User: The target is the nucleotidyl transferase AbiEii toxin, of a type IV toxin-antitoxin system from Frankia.

Target sequence: MTAKPPPIHQRLARIGLQVGGPYGFALAGGHAVAAHGILQRPSEDVDLFADWDQRADFPAAVDAVIAASRADGLEVETELRTELIARLHITEPDNSDEVHRVELVANWRIEPPVQMDIGPVLHLDDVMAGKADALCNRAAARDFLDLDAAISSGRYTLDRLC

Starting minibinder: SSLKFLVPIFSNRVINFLKDGGDVEKFKEFVEEVMEEVKGNPKLYKDFKDIVEALEKLTENKELKAFLKEILAQ

A model of the two together, with the target as the first chain:
Amino acid sequence: MTAKPPPIHQRLARIGLQVGGPYGFALAGGHAVAAHGILQRPSEDVDLFADWDQRADFPAAVDAVIAASRADGLEVETELRTELIARLHITEPDNSDEVHRVELVANWRIEPPVQMDIGPVLHLDDVMAGKADALCNRAAARDFLDLDAAISSGRYTLDRLC
Amino acid sequence: SSLKFLVPIFSNRVINFLKDGGDVEKFKEFVEEVMEEVKGNPKLYKDFKDIVEALEKLTENKELKAFLKEILAQ
Repeated sequence: MTAKPPPIHQRLARIGLQVGGPYGFALAGGHAVAAHGILQRPSEDVDLFADWDQRADFPAAVDAVIAASRADGLEVETELRTELIARLHITEPDNSDEVHRVELVANWRIEPPVQMDIGPVLHLDDVMAGKADALCNRAAARDFLDLDAAISSGRYTLDRLC
Repeated sequence: SSLKFLVPIFSNRVINFLKDGGDVEKFKEFVEEVMEEVKGNPKLYKDFKDIVEALEKLTENKELKAFLKEILAQ
């Protein structure tokens, strides 16, 4: 299976990244891993991370994404919403059986995002930090070994964190 | 250099804990381990405490909130 996201995920990401620019939104999660060309895997969610330093404005950013999605003709329901996290369930009116999850998170980052065709994408170092945490938290050893080869290079190991 | 990755890893752990929950005792141990690693670096320690402060404000678990307040007092 190719790393290219489904058309609906591309649509959702473009909406969020366009209105999220003032808040530092960048594509994150599995689609960001694929955008960097590191790993081919399906992703069920669209993950957009906002700049931690602008987290006071995160609620307004969530409102902007919801409004833009609705203006584009999508149905939006909010499953979870805090000052740092929002989880949206989005459906297309003519395909309402398929619910798409969009997660918005204000998160701390090492590096500024990288500009790609879809818009800002979370820097590889920050993508890998998220993967490293998932490995420690989920005990998915295969994923940790792959990431350790890429980011730890003998100066840093996740053993001290798990 | 390797310490700079520890803060974003910590940030991701906090976010995932807020989303999905988890073992509170393991999480508290992780917070203490991160603190020990970064406390010698003033910038990283500040970033760590900013993240802890955000978690302290958002969590409804009273035991965790009290623990995080102790971390912030250091």

Model: All the structures and binding effects discussed here come from computer prediction, not laboratory measurement.

User: Does histidine in place of the binder's Asn12 undermine what the starting design does well?

Model: No, it is predicted to keep pace. Histidine preserves the hydrogen bond to the target's Asn107 and the packing against Gly130 and Asp133. Its ring also reaches Phe49 and Ala129, to no clear benefit, so the starting design stays.

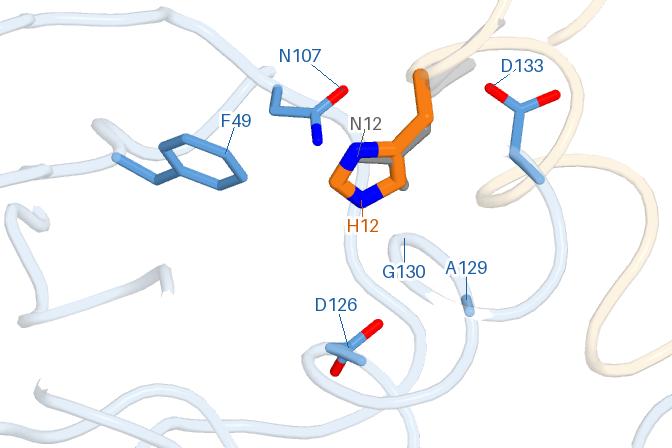
Histidine (orange) in place of Asn12 (gray), with target residues in blue, including Phe49, Asn107 and Asp133. Each close-up shows one of several predicted models, with close polar atoms joined by dashes; the description keeps to bonds found in a majority of the models.

User: Will proline in place of Ser11 let the binder engage the target more strongly?

Model: No, far less strongly in the prediction. Serine hydrogen-bonds to the target's Asn107 and the backbone of Trp108, whereas the proline design has no reliable placement on the target. Proline cannot donate hydrogen bonds and probably distorts the first helix too.

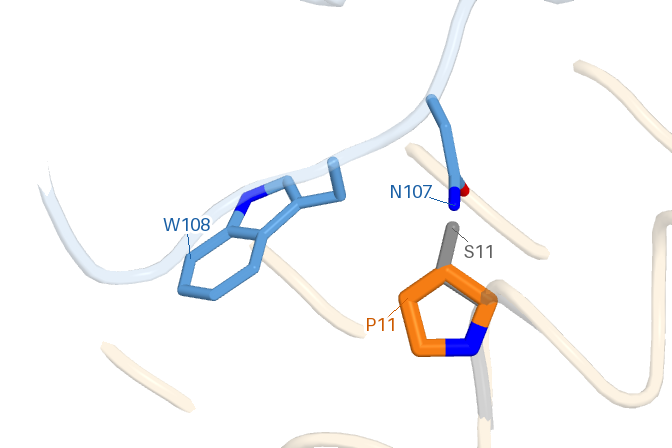
Proline in place of Ser11, overlaid on the earlier pose beside the target's Asn107 and Trp108.

User: Is lysine in place of Leu58 bad news for binding?

Model: Yes, predicted binding suffers. Leucine, in the binder's third helix, rests against the target's Leu84. Lysine trades that for a salt bridge with Glu83, and an exposed charge pair probably repays less than the hydrophobic contact it replaces.

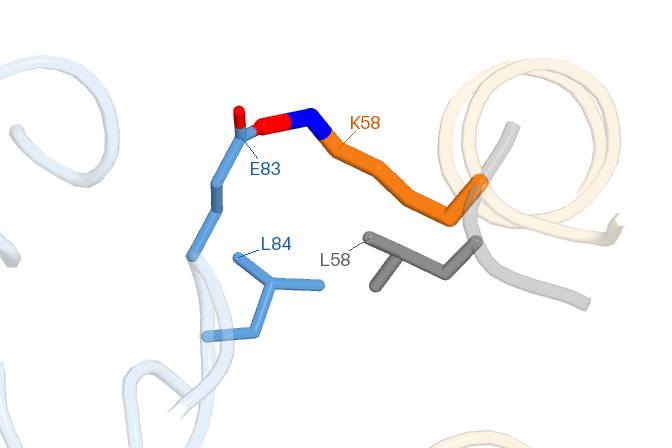
Lysine in place of Leu58, with the target's Glu83 and Leu84.

User: Do leucine in place of Val7 and alanine in place of Val14 undermine the design?

Model: No, they are predicted to build on it, making this the best design so far. Leucine lies against the target's Trp108, as valine does, while position 14 has no lasting target contact either way. The binder's Asn16 loses a hydrogen bond to the target's Asp133. Leucine may cover the tryptophan better and alanine may steady the helix, but neither edit can be credited alone.

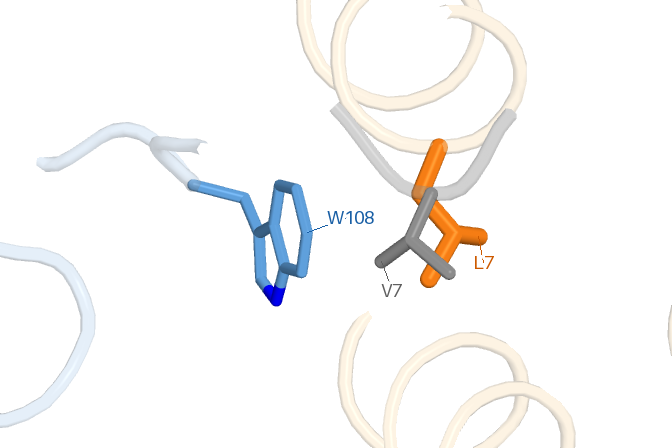
Leucine in place of Val7, against the target's Trp108.

User: With those carried forward, will asparagine in place of Ser11 strengthen the interaction?

Model: No, the model expects it to weaken. Asparagine keeps the hydrogen bond to the backbone of the target's Trp108 but only touches Asn107, without bonding to it. Serine's small hydroxyl seems to suit this spacing better.

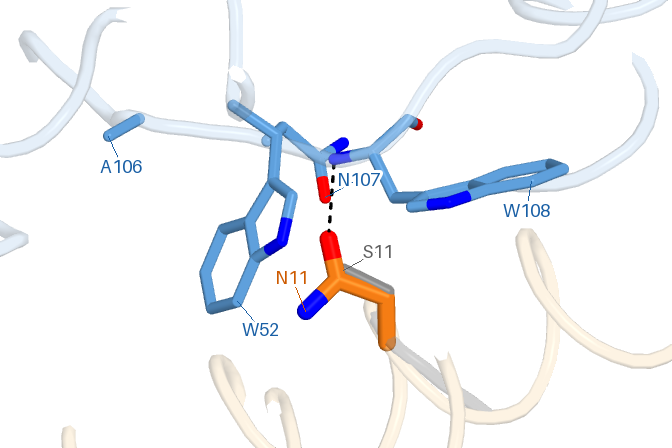
Asparagine in place of Ser11, near the target's Asn107 and Trp108.

User: Is arginine in place of Phe5 bad news?

Model: Yes, computed binding falls. Phenylalanine sits against the target's Ile110, Asp125 and Ala129. Arginine keeps Ile110 and forms a salt bridge with Asp125, but the binder's Lys4 loses its own bridge to that residue. The new charge also lands near the target's Arg160, so possible repulsion accompanies the loss of the ring.

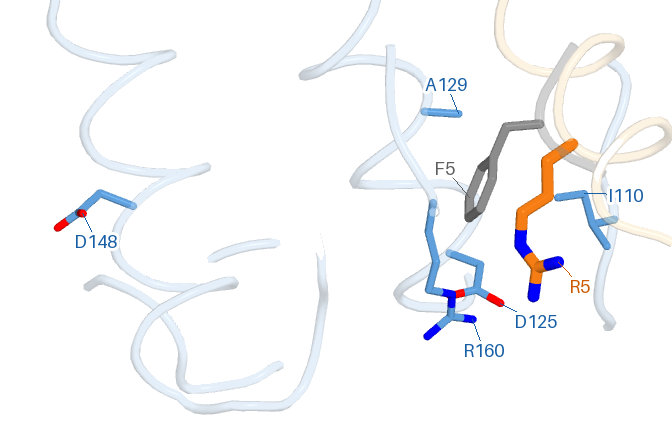
Arginine in place of Phe5, with the target's Ile110, Asp125 and Arg160.

User: Do asparagine in place of Phe5 and leucine in place of Phe30 undermine the best design so far?

Model: Yes, the prediction says they do. Asparagine retains only the target's Ile110, and the binder's Lys4 again loses its salt bridge. In the second helix, leucine gains contact with the target's Ala141 and Phe144, where phenylalanine has no consistent partner. Losing the ring at position 5 would fit the arginine result, though these edits aren't separated.

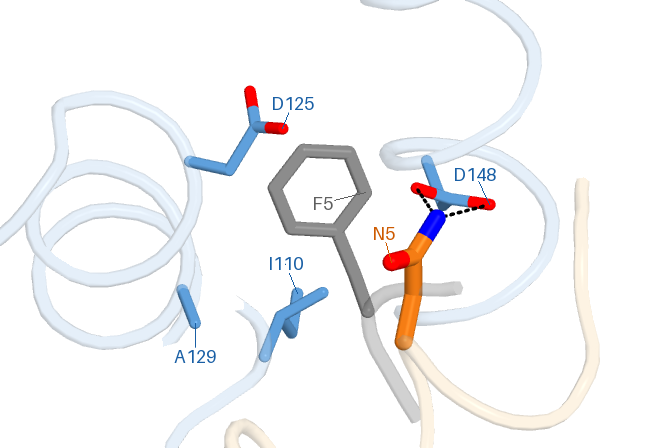
Asparagine in place of Phe5, with the target's Ile110, Asp125 and Ala129.

User: Will alanine in place of Leu7 and threonine in place of Ile15 give a stronger hold?

Model: No, the modelled hold is weaker. Alanine still touches the target's Trp108, but the binder's Pro8 no longer does. Threonine keeps the target's Ile85 and Val105 while losing Leu84. Both edits remove hydrophobic surface, so either could be responsible.

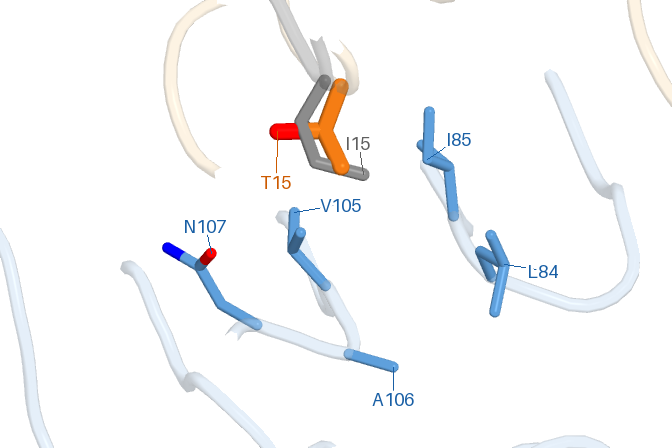
Threonine in place of Ile15, near the target's Leu84, Ile85 and Val105.

User: Is valine in place of Ile9 bad news for binding?

Model: No, it's good news: predicted binding rises, and this becomes the best design so far. Valine keeps isoleucine's contacts with the target's Ala129 and Asp133 and adds Phe144, while the binder's Ala54 meets the target's Trp52. The shorter side chain may let the helix settle more snugly.

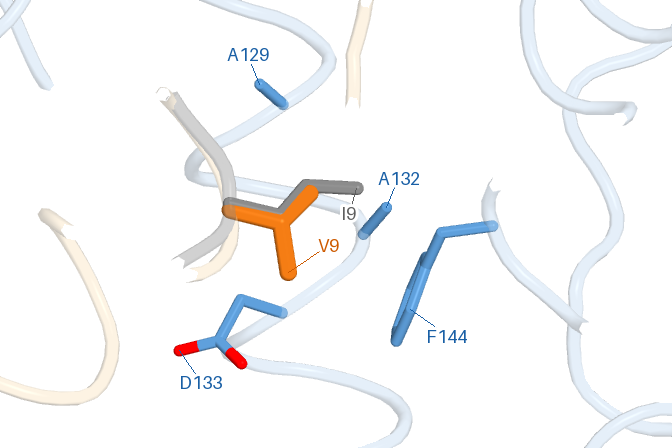
Valine in place of Ile9, with the target's Ala129, Asp133 and Phe144.

User: Keeping that valine, does arginine in place of Leu7 undermine the design?

Model: Yes, and by a large predicted margin. Arginine still lies against the target's Trp108, but the binder's Ser11 stops packing there, and its Lys4 stops packing against the target's Asp125. Arginine can pair well with aromatic rings, yet this spot seems to prefer a compact nonpolar group.

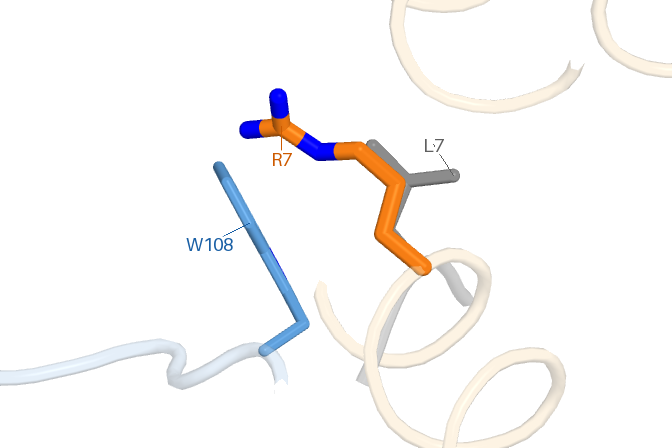
Arginine in place of Leu7, beside the target's Trp108.

User: Will arginine in place of Asn12 engage the target more strongly?

Model: No, less strongly, according to the model. Arginine reaches the target's Phe49 and bonds to the backbone of Asp126, but gives up the hydrogen bond to Asn107. The binder's Pro8 also loses the target's Ala129. Histidine keeps the Asn107 bond and is tolerated, which suggests that this bond or a modest size matters.

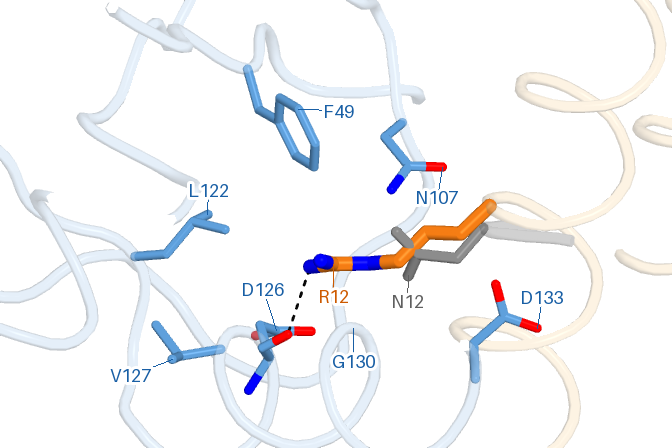
Arginine in place of Asn12, with the target's Phe49, Asn107 and Asp126.

User: Is histidine in place of Ser1 bad news?

Model: Yes, binding is expected to drop. Serine, at the binder's tip, rests on the target's Leu145, which histidine only grazes. So small a change in contact doesn't readily explain the result.

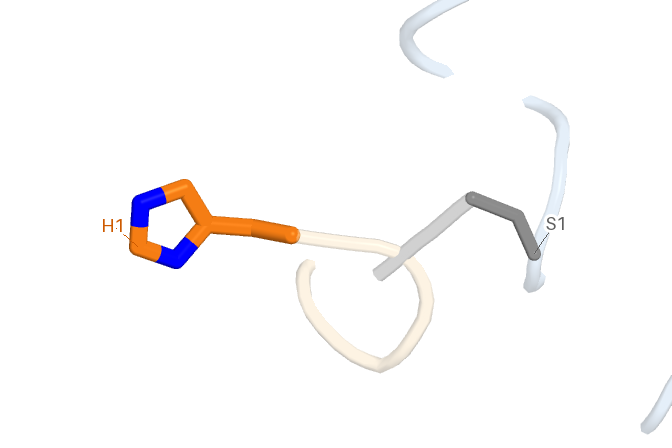
Histidine in place of Ser1, with the old binder overlaid on the new pose and no target residue near enough to draw.

User: Does alanine in place of Pro8 undermine what the best design so far does well?

Model: No, it brings a large predicted gain and becomes the best design so far. Alanine keeps the target's Trp108 and Ile110 but loses Ala129. Nearby, the binder's Lys4 and Phe5 leave the target's Asp125, and Lys4 meets Trp108. The binder's Ser2 now touches the target's Leu145 and hydrogen-bonds to Asp148. Alanine restores a backbone hydrogen-bond donor, which plausibly lets the start of the helix seat better.

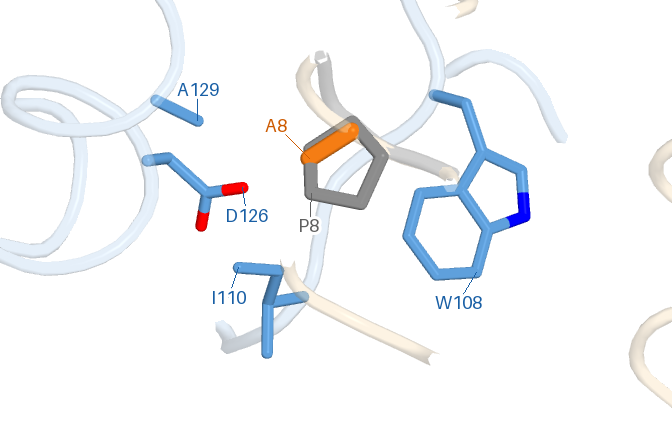
Alanine in place of Pro8, with the target's Trp108, Ile110 and Ala129.

User: With Ala8 carried forward, will arginine in place of Leu7 engage the target more strongly?

Model: No, the predicted loss is again large. Arginine itself stays on the target's Trp108, but the binder's Ser11 and Ile51 stop packing against it. The binder's Asn12 regains its bond to the target's Asn107, which doesn't compensate. The long, charged side chain seems to disturb its neighbours around the tryptophan.

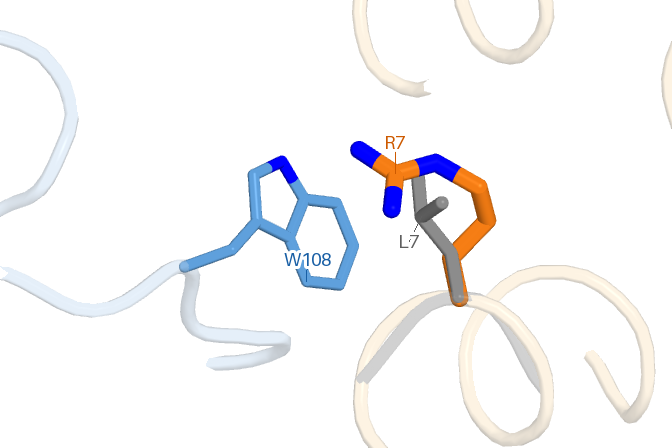
Arginine in place of Leu7 in the Ala8 design, beside the target's Trp108.

User: Is leucine in place of Glu37 bad news for binding?

Model: No, the prediction is neutral, and glutamate stays. Its salt bridge from the second helix to the target's Arg142 gives way to packing against Ala141 and Arg142, with Leu145 retained. Charge pairing and hydrophobic contact appear roughly interchangeable here.

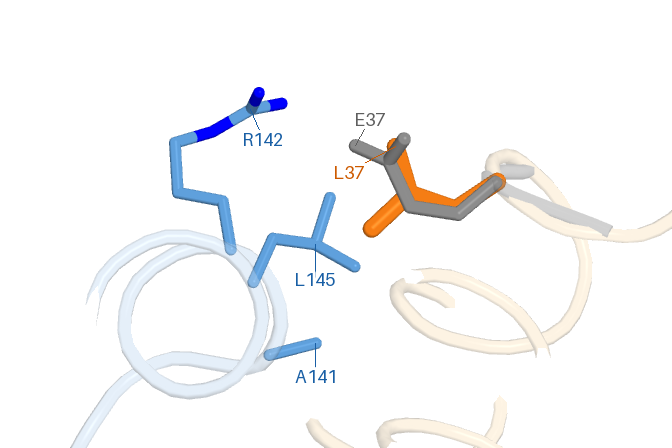
Leucine in place of Glu37, with the target's Ala141, Arg142 and Leu145.

User: Do glutamate in place of Arg13 and aspartate in place of Glu37 undermine the design?

Model: No, the pair is predicted to hold level, and isn't kept. Arginine forms a salt bridge with the target's Asp133 and bonds to the backbone of Asn137. Glutamate sits near Asp133's like charge but finds a partner in Arg138. The shorter aspartate loses regular contact with the target, while the binder's Lys57 gains a bridge to the target's Glu83. Gains and losses may cancel.

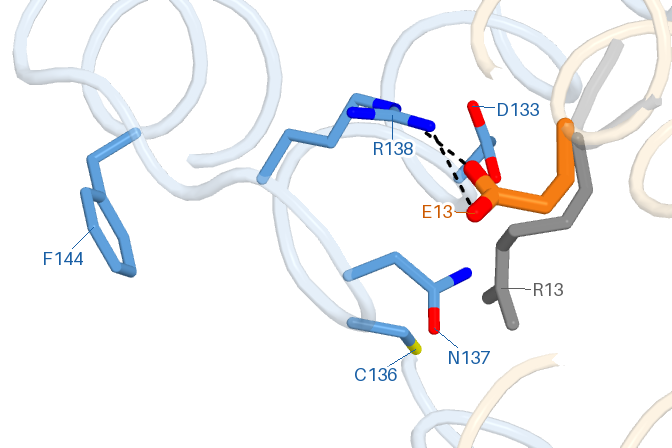
Glutamate in place of Arg13, with the target's Asp133, Asn137 and Arg138.

User: Will alanine in place of Ser2 make the binder engage more strongly?

Model: No, about as strongly in the model, so serine stays. Alanine touches the target's Leu145 and Asp148 without serine's hydrogen bond to the latter, suggesting that this bond contributes little.

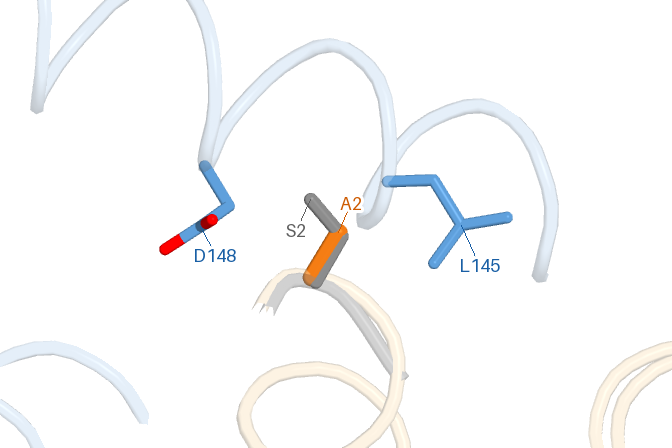
Alanine in place of Ser2, with the target's Leu145 and Asp148.

User: Is isoleucine in place of Leu7 bad news?

Model: No, predicted binding is about the same, and leucine stays. Both lie against the target's Trp108 and offer similar nonpolar bulk, so the branching pattern seems unimportant.

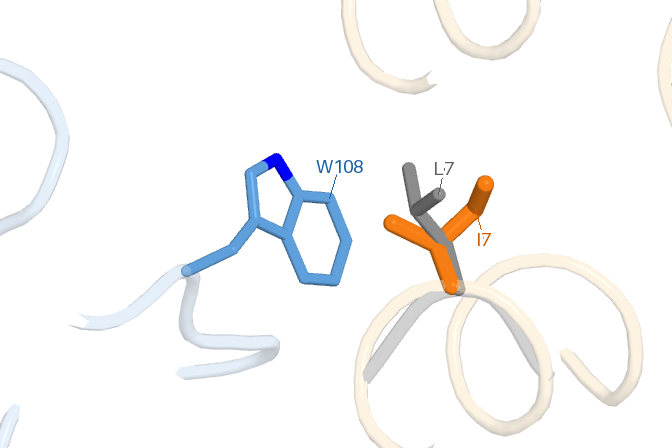
Isoleucine in place of Leu7, against the target's Trp108.

User: Does phenylalanine in place of Leu18 undermine the best design so far?

Model: No, it is expected to keep pace, and isn't adopted. The ring keeps leucine's contact with the target's Ile85 and adds Thr82, but the binder's Ile15 loses the target's Leu84. The extra bulk seems merely to redistribute the packing.

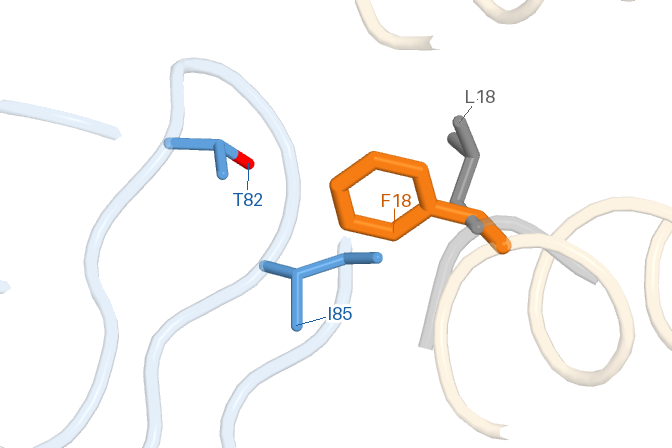
Phenylalanine in place of Leu18, with the target's Thr82 and Ile85.

User: Which design is best overall?

Model: The one with leucine in place of Val7, alanine in place of Pro8, valine in place of Ile9 and alanine in place of Val14. It is predicted to bind far better than the start, with a confidently modelled interface.

Final sequence: SSLKFLLAVFSNRAINFLKDGGDVEKFKEFVEEVMEEVKGNPKLYKDFKDIVEALEKLTENKELKAFLKEILAQ

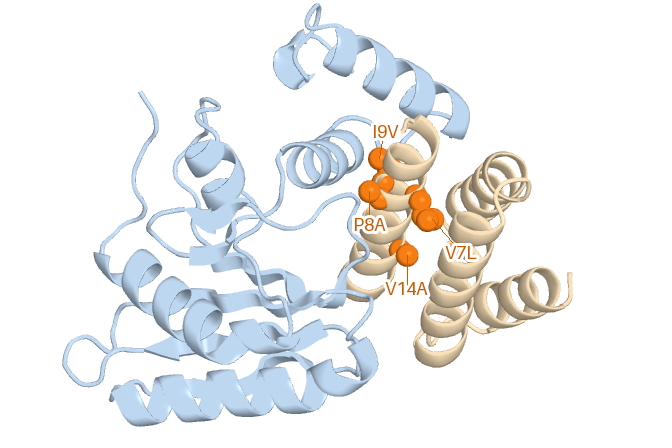
The final complex, with the target pale blue, the binder pale orange and side chains that differ from the start as orange spheres.

User: What does this target want from a binder?

Model: The predictions favor a regular first helix with closely fitting nonpolar side chains. That means leucine or isoleucine at position 7 and alanine at 8 against the target's Trp108, and valine at 9 against its Ala129 and Phe144. The binder's Phe5 lies between the target's Ile110 and Phe144, while the binder's Ile15, Leu18 and Leu58 cover the hydrophobic patch around the target's Leu84 and Ile85.

Among polar contacts, the predictions favor serine at 11, bonding to the target's Asn107 and Trp108 backbone, and asparagine or histidine at 12. Positions 2, 18 and 37 allow some variation.

They disfavor proline at 8 or 11, asparagine at 11, histidine at 1, arginine at 5, 7 or 12, and lysine at 58. On this surface, trading hydrophobic packing for a new salt bridge is predicted to be a poor exchange.